Engineer: The target is a bacterial PD(D/E)XK endonuclease domain-containing protein, with this sequence: MGNIGLYYVSYRLSQLGWNVMPTARNAKGIDLIAYSLEGPSYVGIQVKSLSKRNAVPLGTNLNKITGDYWVIVYRVVDNPVAFVMTPNEVKQLATRTERSNRVSYWLEPKHYDVDQFRGVWCRIKAQ

The starting minibinder is: SSEYEKKAKAAIDTITKVAEFLNSNNGSNPDALEKAIETLEDLMQFLFELKDEIEENGDSSSEEAKAIKDIIEDLLEMIMFLIDELEDMLEQ

The two are predicted to dock like this:
Amino acid sequence: MGNIGLYYVSYRLSQLGWNVMPTARNAKGIDLIAYSLEGPSYVGIQVKSLSKRNAVPLGTNLNKITGDYWVIVYRVVDNPVAFVMTPNEVKQLATRTERSNRVSYWLEPKHYDVDQFRGVWCRIKAQ
Amino acid sequence: SSEYEKKAKAAIDTITKVAEFLNSNNGSNPDALEKAIETLEDLMQFLFELKDEIEENGDSSSEEAKAIKDIIEDLLEMIMFLIDELEDMLEQ
């Protein structure tokens, strides 16, 4: 297992009382499913793990950014710092580059590494 | 301006070395793949910072600045593609 970030996010969500299930290894788009024993609600979470404070490549189609929450974790091995965002926030803050009629999207640290998102696990709710 | 060109060329050299490394190893070593991804992620951040420096410079609309920003965007696209390919190889 080369994704320590999934375990870190699962640990933090468990501290808040969530039950956490990883998705199938090839299930791109949603890495974790969290649910509460108090209700039938599920939360789908995408996790992006980085060794350093780097931009996250988002691909060429923002419509593939799905799920209920996006969590970015950098320094995942030794000093993890997490940022809790929604897919809509990721899409709104994406940097667009265009070259030769091809479009690429990026989420830069200057847009995700802010107090609004940093360590705010309480943003994650079933509704 | 000649400083920005040196940095862009250093980035090109780094990408070239990663590509040559991958041709010789062809994805058989997970540790090598993870190291290549980390190198490309570092380079990606370096390029975004370089673009920001150029845009903050007083002559950011010069032909030289525009050319270097174009090169940076080409390199970022190449890095995005390479990281995606390397991550796919790790999942196999």

Analyst: All structures and binding effects here are model predictions, not experimental findings.

Engineer: What does the first round's mutation, glutamate 34 to arginine in the binder's second helix, do?

Analyst: It is predicted to weaken binding. Glu34 has no lasting contact with the target, yet with arginine there the binder cannot be placed reliably. The charge reversal may matter, but the contacts do not explain the result. The starting design remains the running best.

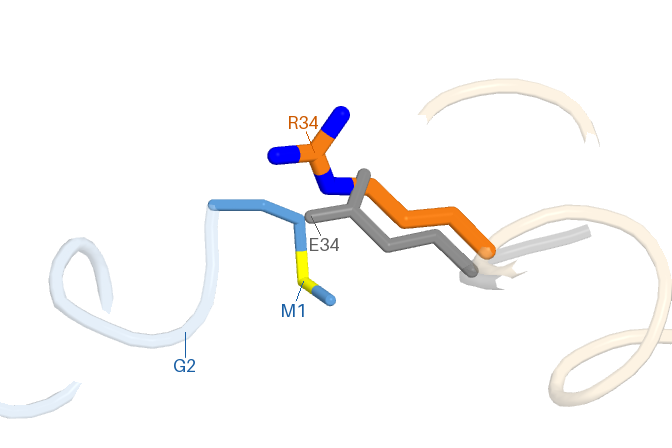
Glutamate 34 to arginine beside target Met1 and Gly2, with the old side chain gray, the new one orange and target residues blue. Throughout, dashed lines are the polar contacts of just the one model drawn; the text goes by what most predictions agree on, which may be fewer bonds.

Engineer: And glutamine in the same helix, with glutamate 38 to glutamine?

Analyst: That is predicted to improve binding, and becomes the running best. Glu38 rests against target Ser51, whereas the similarly sized but neutral Gln38 only grazes target Met1 and Gly2 in a shifted pose. Binder Glu34 gains a salt bridge to target Arg25, while binder Asp42 loses its bridge to target Lys52. The benefit may come from this repositioning.

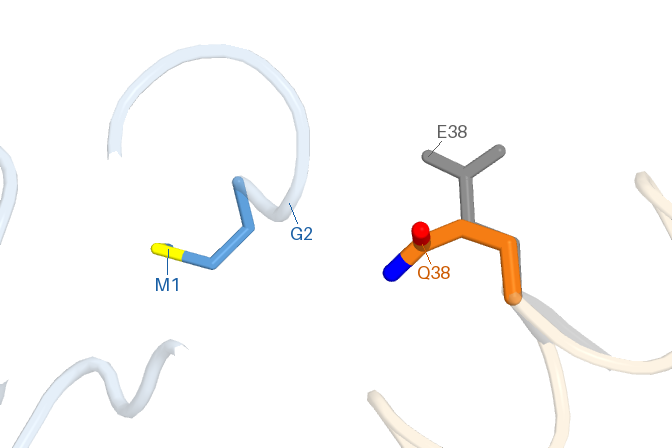
Glutamate 38 to glutamine near target Met1 and Gly2, with the old binder laid onto the new pose.

Engineer: Round three pairs glutamate 34 to lysine with aspartate 74 to lysine, in the third helix.

Analyst: The pair is predicted to destabilize the complex, so neither stays. Binder Glu34 and Asp74 form salt bridges with target Arg25 and Arg99, respectively, and the variant has no dependable pose. Lysines facing arginines plausibly turn attraction into repulsion, though their separate effects are unknown.

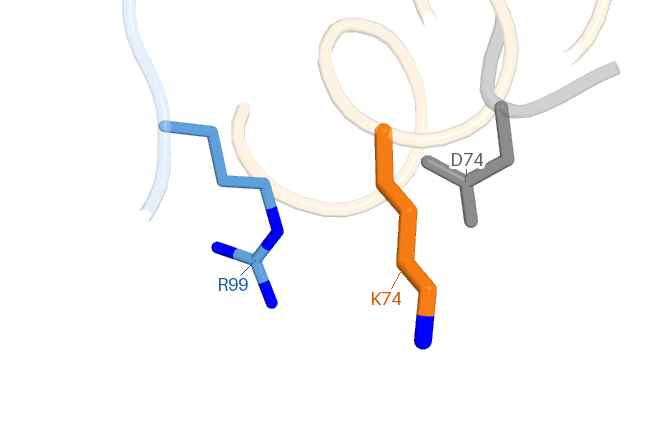
Aspartate 74 to lysine, shown with target Arg99.

Engineer: How about proline 30 to alanine, in the second helix, with aspartate 84 to glutamate, in the third?

Analyst: Together they are predicted to impair binding, and both are dropped. Binder Pro30 lies against target Arg25, while binder Asp84 touches target Gly59 and hydrogen-bonds to Thr60, including its backbone. The variant's placement is uncertain. Removing the proline ring or lengthening the acid could each spoil a close fit.

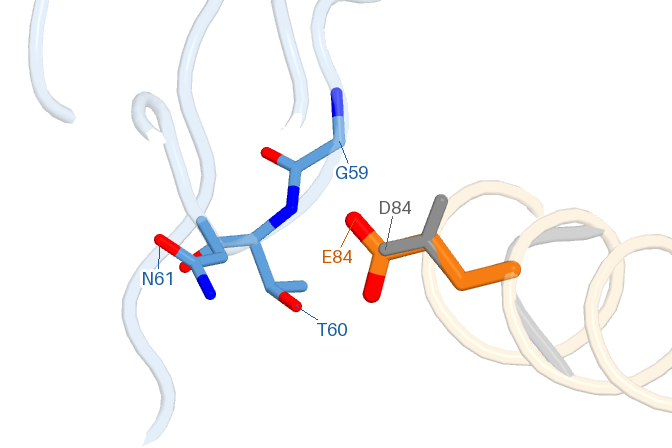
Aspartate 84 to glutamate near target Gly59, Thr60 and Asn61, with the variant laid onto the earlier design's pose.

Engineer: What happens with phenylalanine 48 to leucine, in the second helix?

Analyst: Binding is predicted to stay about the same, and the running best keeps Phe48. Its ring sits against target Asn54, Ala55 and Trp106, while the smaller leucine only brushes those residues and Pro57. Elsewhere, binder Asp84 gains contacts with target Thr60 and Lys64, and binder Phe81 loses Thr60 and Arg102. The gains and losses may offset each other.

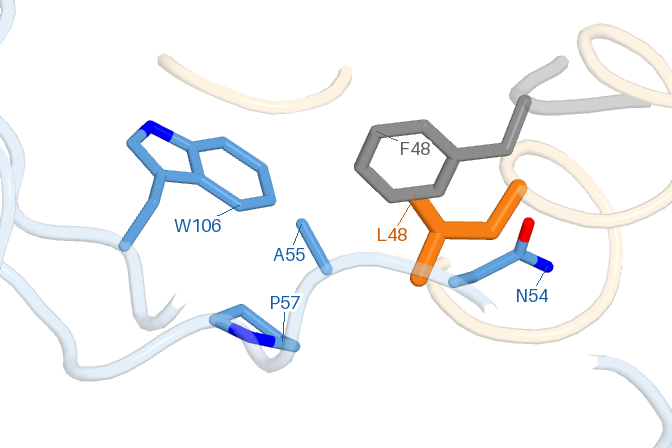
Phenylalanine 48 to leucine among target Asn54, Ala55, Pro57 and Trp106.

Engineer: Round six changes neighbors in the third helix: methionine 80 to threonine and phenylalanine 81 to leucine.

Analyst: This is predicted to weaken binding greatly, and is discarded. Binder Met80 spreads across target Pro57, Gly59, Ser104 and Trp106, and binder Phe81 leans on target Thr60 and Arg102. No convincing pose emerges for the variant. Shrinking both side chains probably leaves this patch poorly covered.

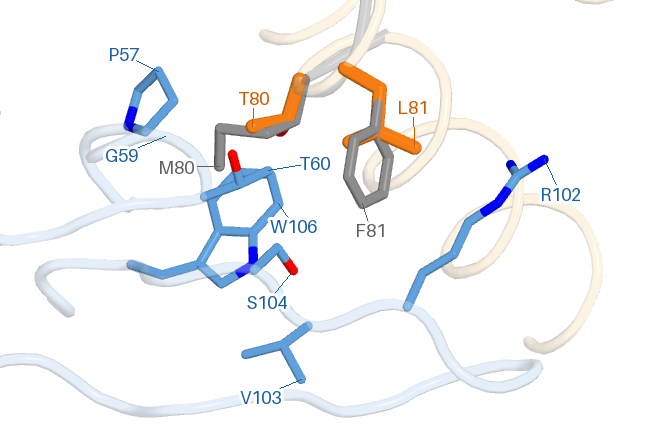
Methionine 80 to threonine and phenylalanine 81 to leucine near target Pro57, Arg102 and Trp106, with the variant laid onto the earlier design's pose.

Engineer: And methionine 80 to glutamine, again with phenylalanine 81 to leucine?

Analyst: That combination is also predicted to impair binding severely, leaving the running best unchanged. The same packing is at stake, and the pose is again unresolved. Glutamine has roughly methionine's reach, so length alone does not rescue the pair. Its polarity, the missing ring at 81, or both could be responsible.

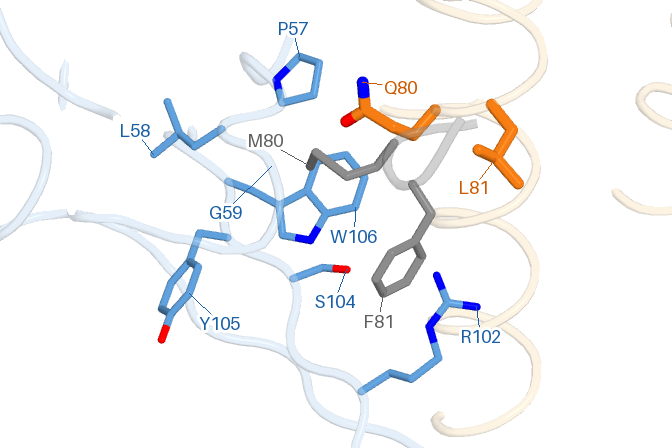
Methionine 80 to glutamine and phenylalanine 81 to leucine, with target Pro57, Gly59, Arg102 and Trp106.

Engineer: Next is lysine 51 to arginine in the second helix, with isoleucine 83 to valine in the third.

Analyst: These are predicted to stabilize the complex, and both enter the running best. Neither original residue holds a steady target contact. Binder Arg51 now forms a salt bridge with target Glu108, despite the like charge of target Lys110 nearby, and binder Val83 just reaches target Pro57.

The pose shifts too: binder Gln38 hydrogen-bonds to target Ser51, binder Asp42 regains target Lys52, and binder Glu34 leaves target Arg25. Arginine's broad charged tip suits a carboxylate, but neither mutation can be credited alone.

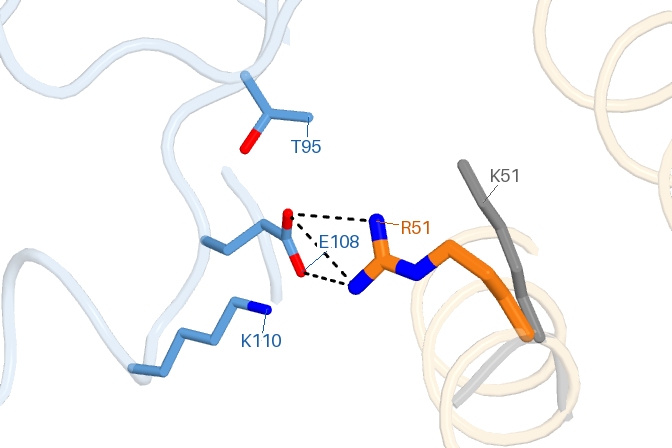
Lysine 51 to arginine near target Thr95, Glu108 and Lys110, with the old binder laid onto the new pose.

Engineer: What about glutamate 73 to leucine, in the third helix?

Analyst: It is predicted to weaken binding, so Glu73 stays. The glutamate only skims target Glu98 and Arg99, while leucine settles against Arg99. However, the pose moves, and binder Gln38 and Asp42 lose their links to target Ser51 and Lys52. Those losses may outweigh the new contacts.

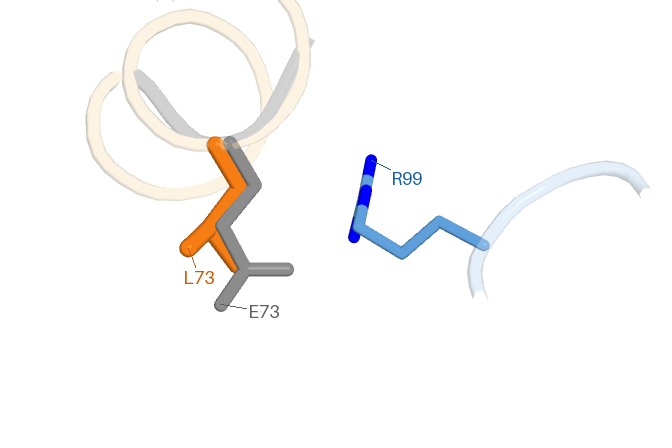
Glutamate 73 to leucine beside target Arg99, with the old binder laid onto the new pose.

Engineer: Round ten is methionine 80 to glutamine by itself.

Analyst: The mutation is predicted to destabilize the complex, and Met80 is retained. Methionine contacts target Pro57, Gly59 and Trp106. Glutamine keeps Gly59 and Trp106, adds Ser104 and hydrogen-bonds to the Gly59 backbone, but loses Pro57. That bond apparently does not compensate for replacing nonpolar packing with an amide. The penalty is milder than in round seven, hinting that leucine at 81 adds harm there, although the backgrounds differ.

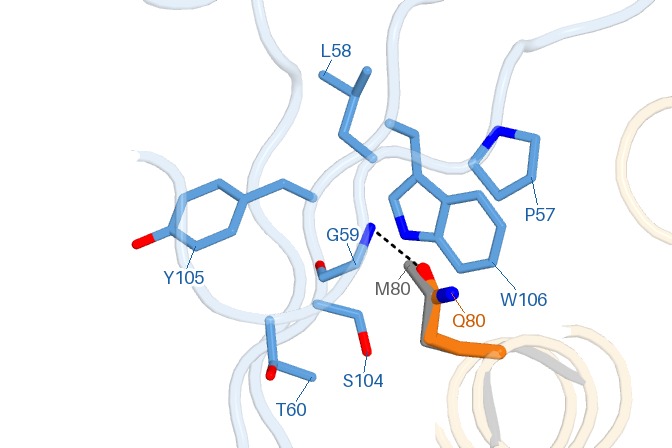
Methionine 80 to glutamine among target Pro57, Gly59, Ser104 and Trp106.

Engineer: How does glutamate 77 to tyrosine fare, one helical turn earlier?

Analyst: It is predicted to impair binding and is not adopted. Glu77 lies against target Arg102, and the larger tyrosine reaches Thr60 and Val103 as well. Meanwhile, binder Asp42, Met44 and Gln45 lose contacts with target Asn54, Ala55 and Pro109, respectively. In this background, the ring's wider coverage may come at the second helix's expense.

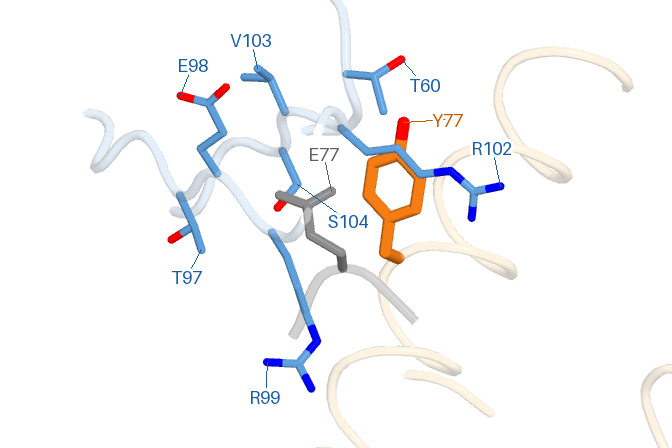
Glutamate 77 to tyrosine near target Thr60, Arg102 and Val103.

Engineer: Now take glutamine 38 to glutamate, with glutamate 91 to alanine near the binder's C-terminus.

Analyst: These are predicted to destabilize the complex substantially, so both are rejected. Binder Gln38 hydrogen-bonds to target Ser51, whereas glutamate makes only faint contact with Ser51 and Lys52. Position 91 has no persistent target contact in either form. Round two also favors glutamine at 38, making that reversal a likely contributor, but an effect from Ala91 cannot be excluded.

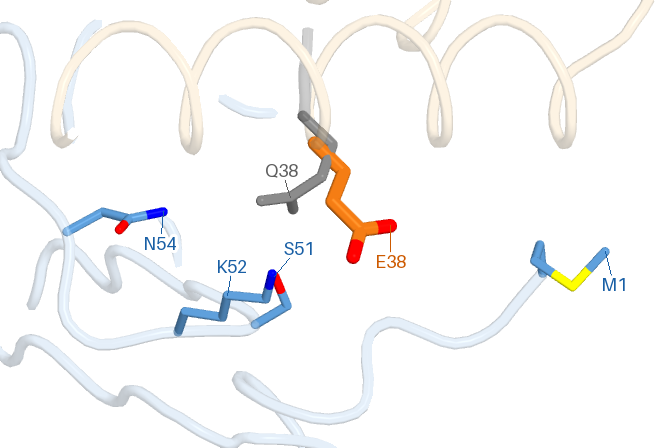
Glutamine 38 to glutamate beside target Ser51, Lys52 and Asn54.

Engineer: What of glutamate 73 to aspartate together with glutamate 77 to arginine?

Analyst: They are predicted to weaken binding sharply, and the running best stands. Binder Glu73 grazes target Glu98 and Arg99, and binder Glu77 meets target Arg102. After mutation, the binder has no trustworthy placement. Arginine at 77 would bring positive charge to an already basic patch, though the shortened acid at 73 could also contribute.

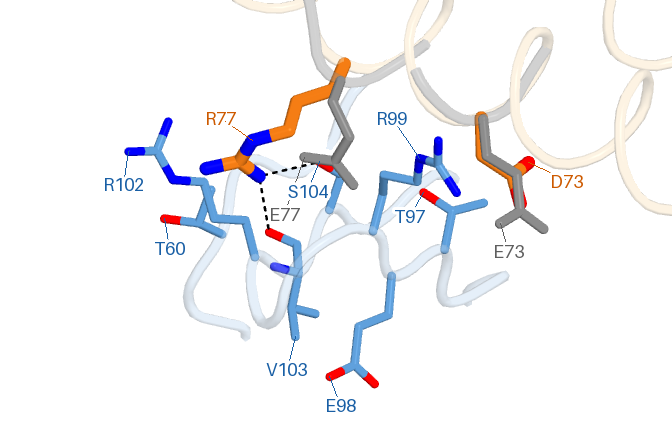
Glutamate 77 to arginine and glutamate 73 to aspartate, with target Glu98, Arg99 and Arg102.

Engineer: Round fourteen is methionine 44 to valine, in the second helix.

Analyst: This is predicted to strengthen binding greatly, giving a new running best. Met44 touches target Ala55, Pro57 and Trp106, while valine keeps only Trp106, and binder Gln45 loses target Asn54. The contacts alone do not explain such a gain. Perhaps a compact, less flexible hydrophobic group fits the tryptophan with less crowding.

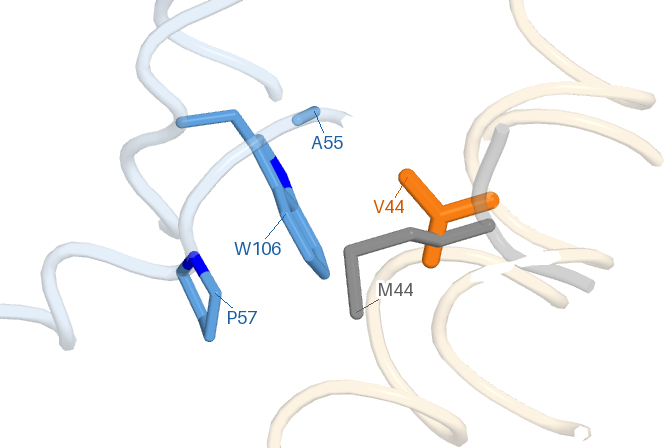
Methionine 44 to valine beside target Ala55, Pro57 and Trp106.

Engineer: And methionine 80 to asparagine?

Analyst: That is predicted to impair binding, so methionine stays. The shorter asparagine hydrogen-bonds to target Ser104 and still touches Trp106, but gives up Pro57 and Gly59. As with glutamine, a hydrogen bond seems a poor trade for methionine's nonpolar reach.

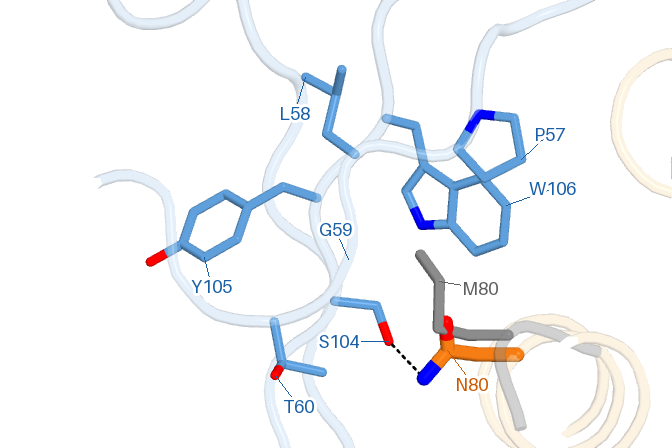
Methionine 80 to asparagine among target Pro57, Gly59, Ser104 and Trp106.

Engineer: What about glutamate 41 to isoleucine, in the second helix, combined with glutamate 77 to tyrosine?

Analyst: The pair is predicted to improve binding, and both join the running best. Binder Glu41 hardly reaches target Leu50 and Asn54, whereas isoleucine nestles against Asn54 and Pro57. Binder Tyr77 trades glutamate's salt bridge to target Arg102 and hydrogen bond to Ser104 for packing against Arg102 and Val103. Binder Gln38 also replaces Asp42 as a hydrogen-bond partner of target Asn54.

Since tyrosine alone is unfavorable in round eleven, isoleucine's nonpolar contact may drive the gain. But Ile41 never appears alone, and Val44 has arrived since, so the credit is uncertain.

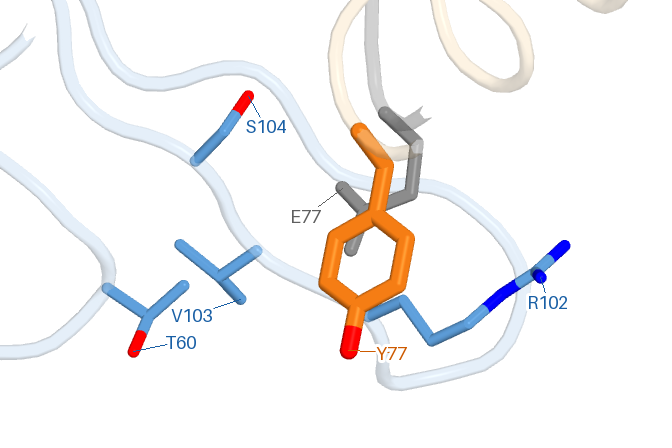
Glutamate 77 to tyrosine, shown with target Thr60, Arg102, Val103 and Ser104.

Engineer: Which design is best overall?

Analyst: This last one, with a confidently modelled interface and far stronger predicted binding than the start. It carries Gln38, Ile41, Val44, Arg51, Tyr77 and Val83: SSEYEKKAKAAIDTITKVAEFLNSNNGSNPDALEKAIQTLIDLVQFLFELRDEIEENGDSSSEEAKAIKDIIEDLLYMIMFLVDELEDMLEQ

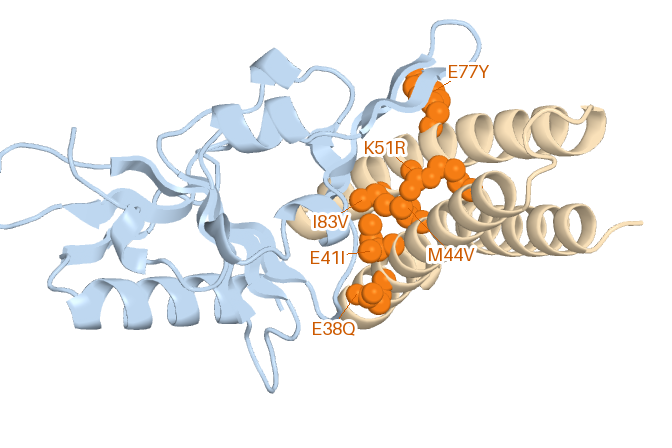
The whole final complex, with the target pale blue, the binder pale orange and side chains that differ from the start as orange spheres.

Engineer: So what does this target want from a binder?

Analyst: The predictions favor nonpolar coverage of the target's strand surface around Pro57 and Trp106. On the binder, that means compact valine at 44 and long methionine at 80, supported by Ile41, Leu76 and Phe48, although leucine does about as well at 48.

Around that center, they favor neutral Gln38 hydrogen-bonding to target Ser51 and Asn54. The modelled salt bridges join binder Asp42, Asp74 and Glu91 to target Lys52, Arg99 and Lys28, respectively, and binder Arg51 to target Glu108. Binder Tyr77 covers target Arg102 and Val103, but is favored only in a design that also has Ile41 and Val44.

The predictions argue against polar replacements at 80, leucine at 73, glutamate at 38 and arginine at 34. Judging from paired mutations, they also discourage positive charges facing target Arg99 and Arg102.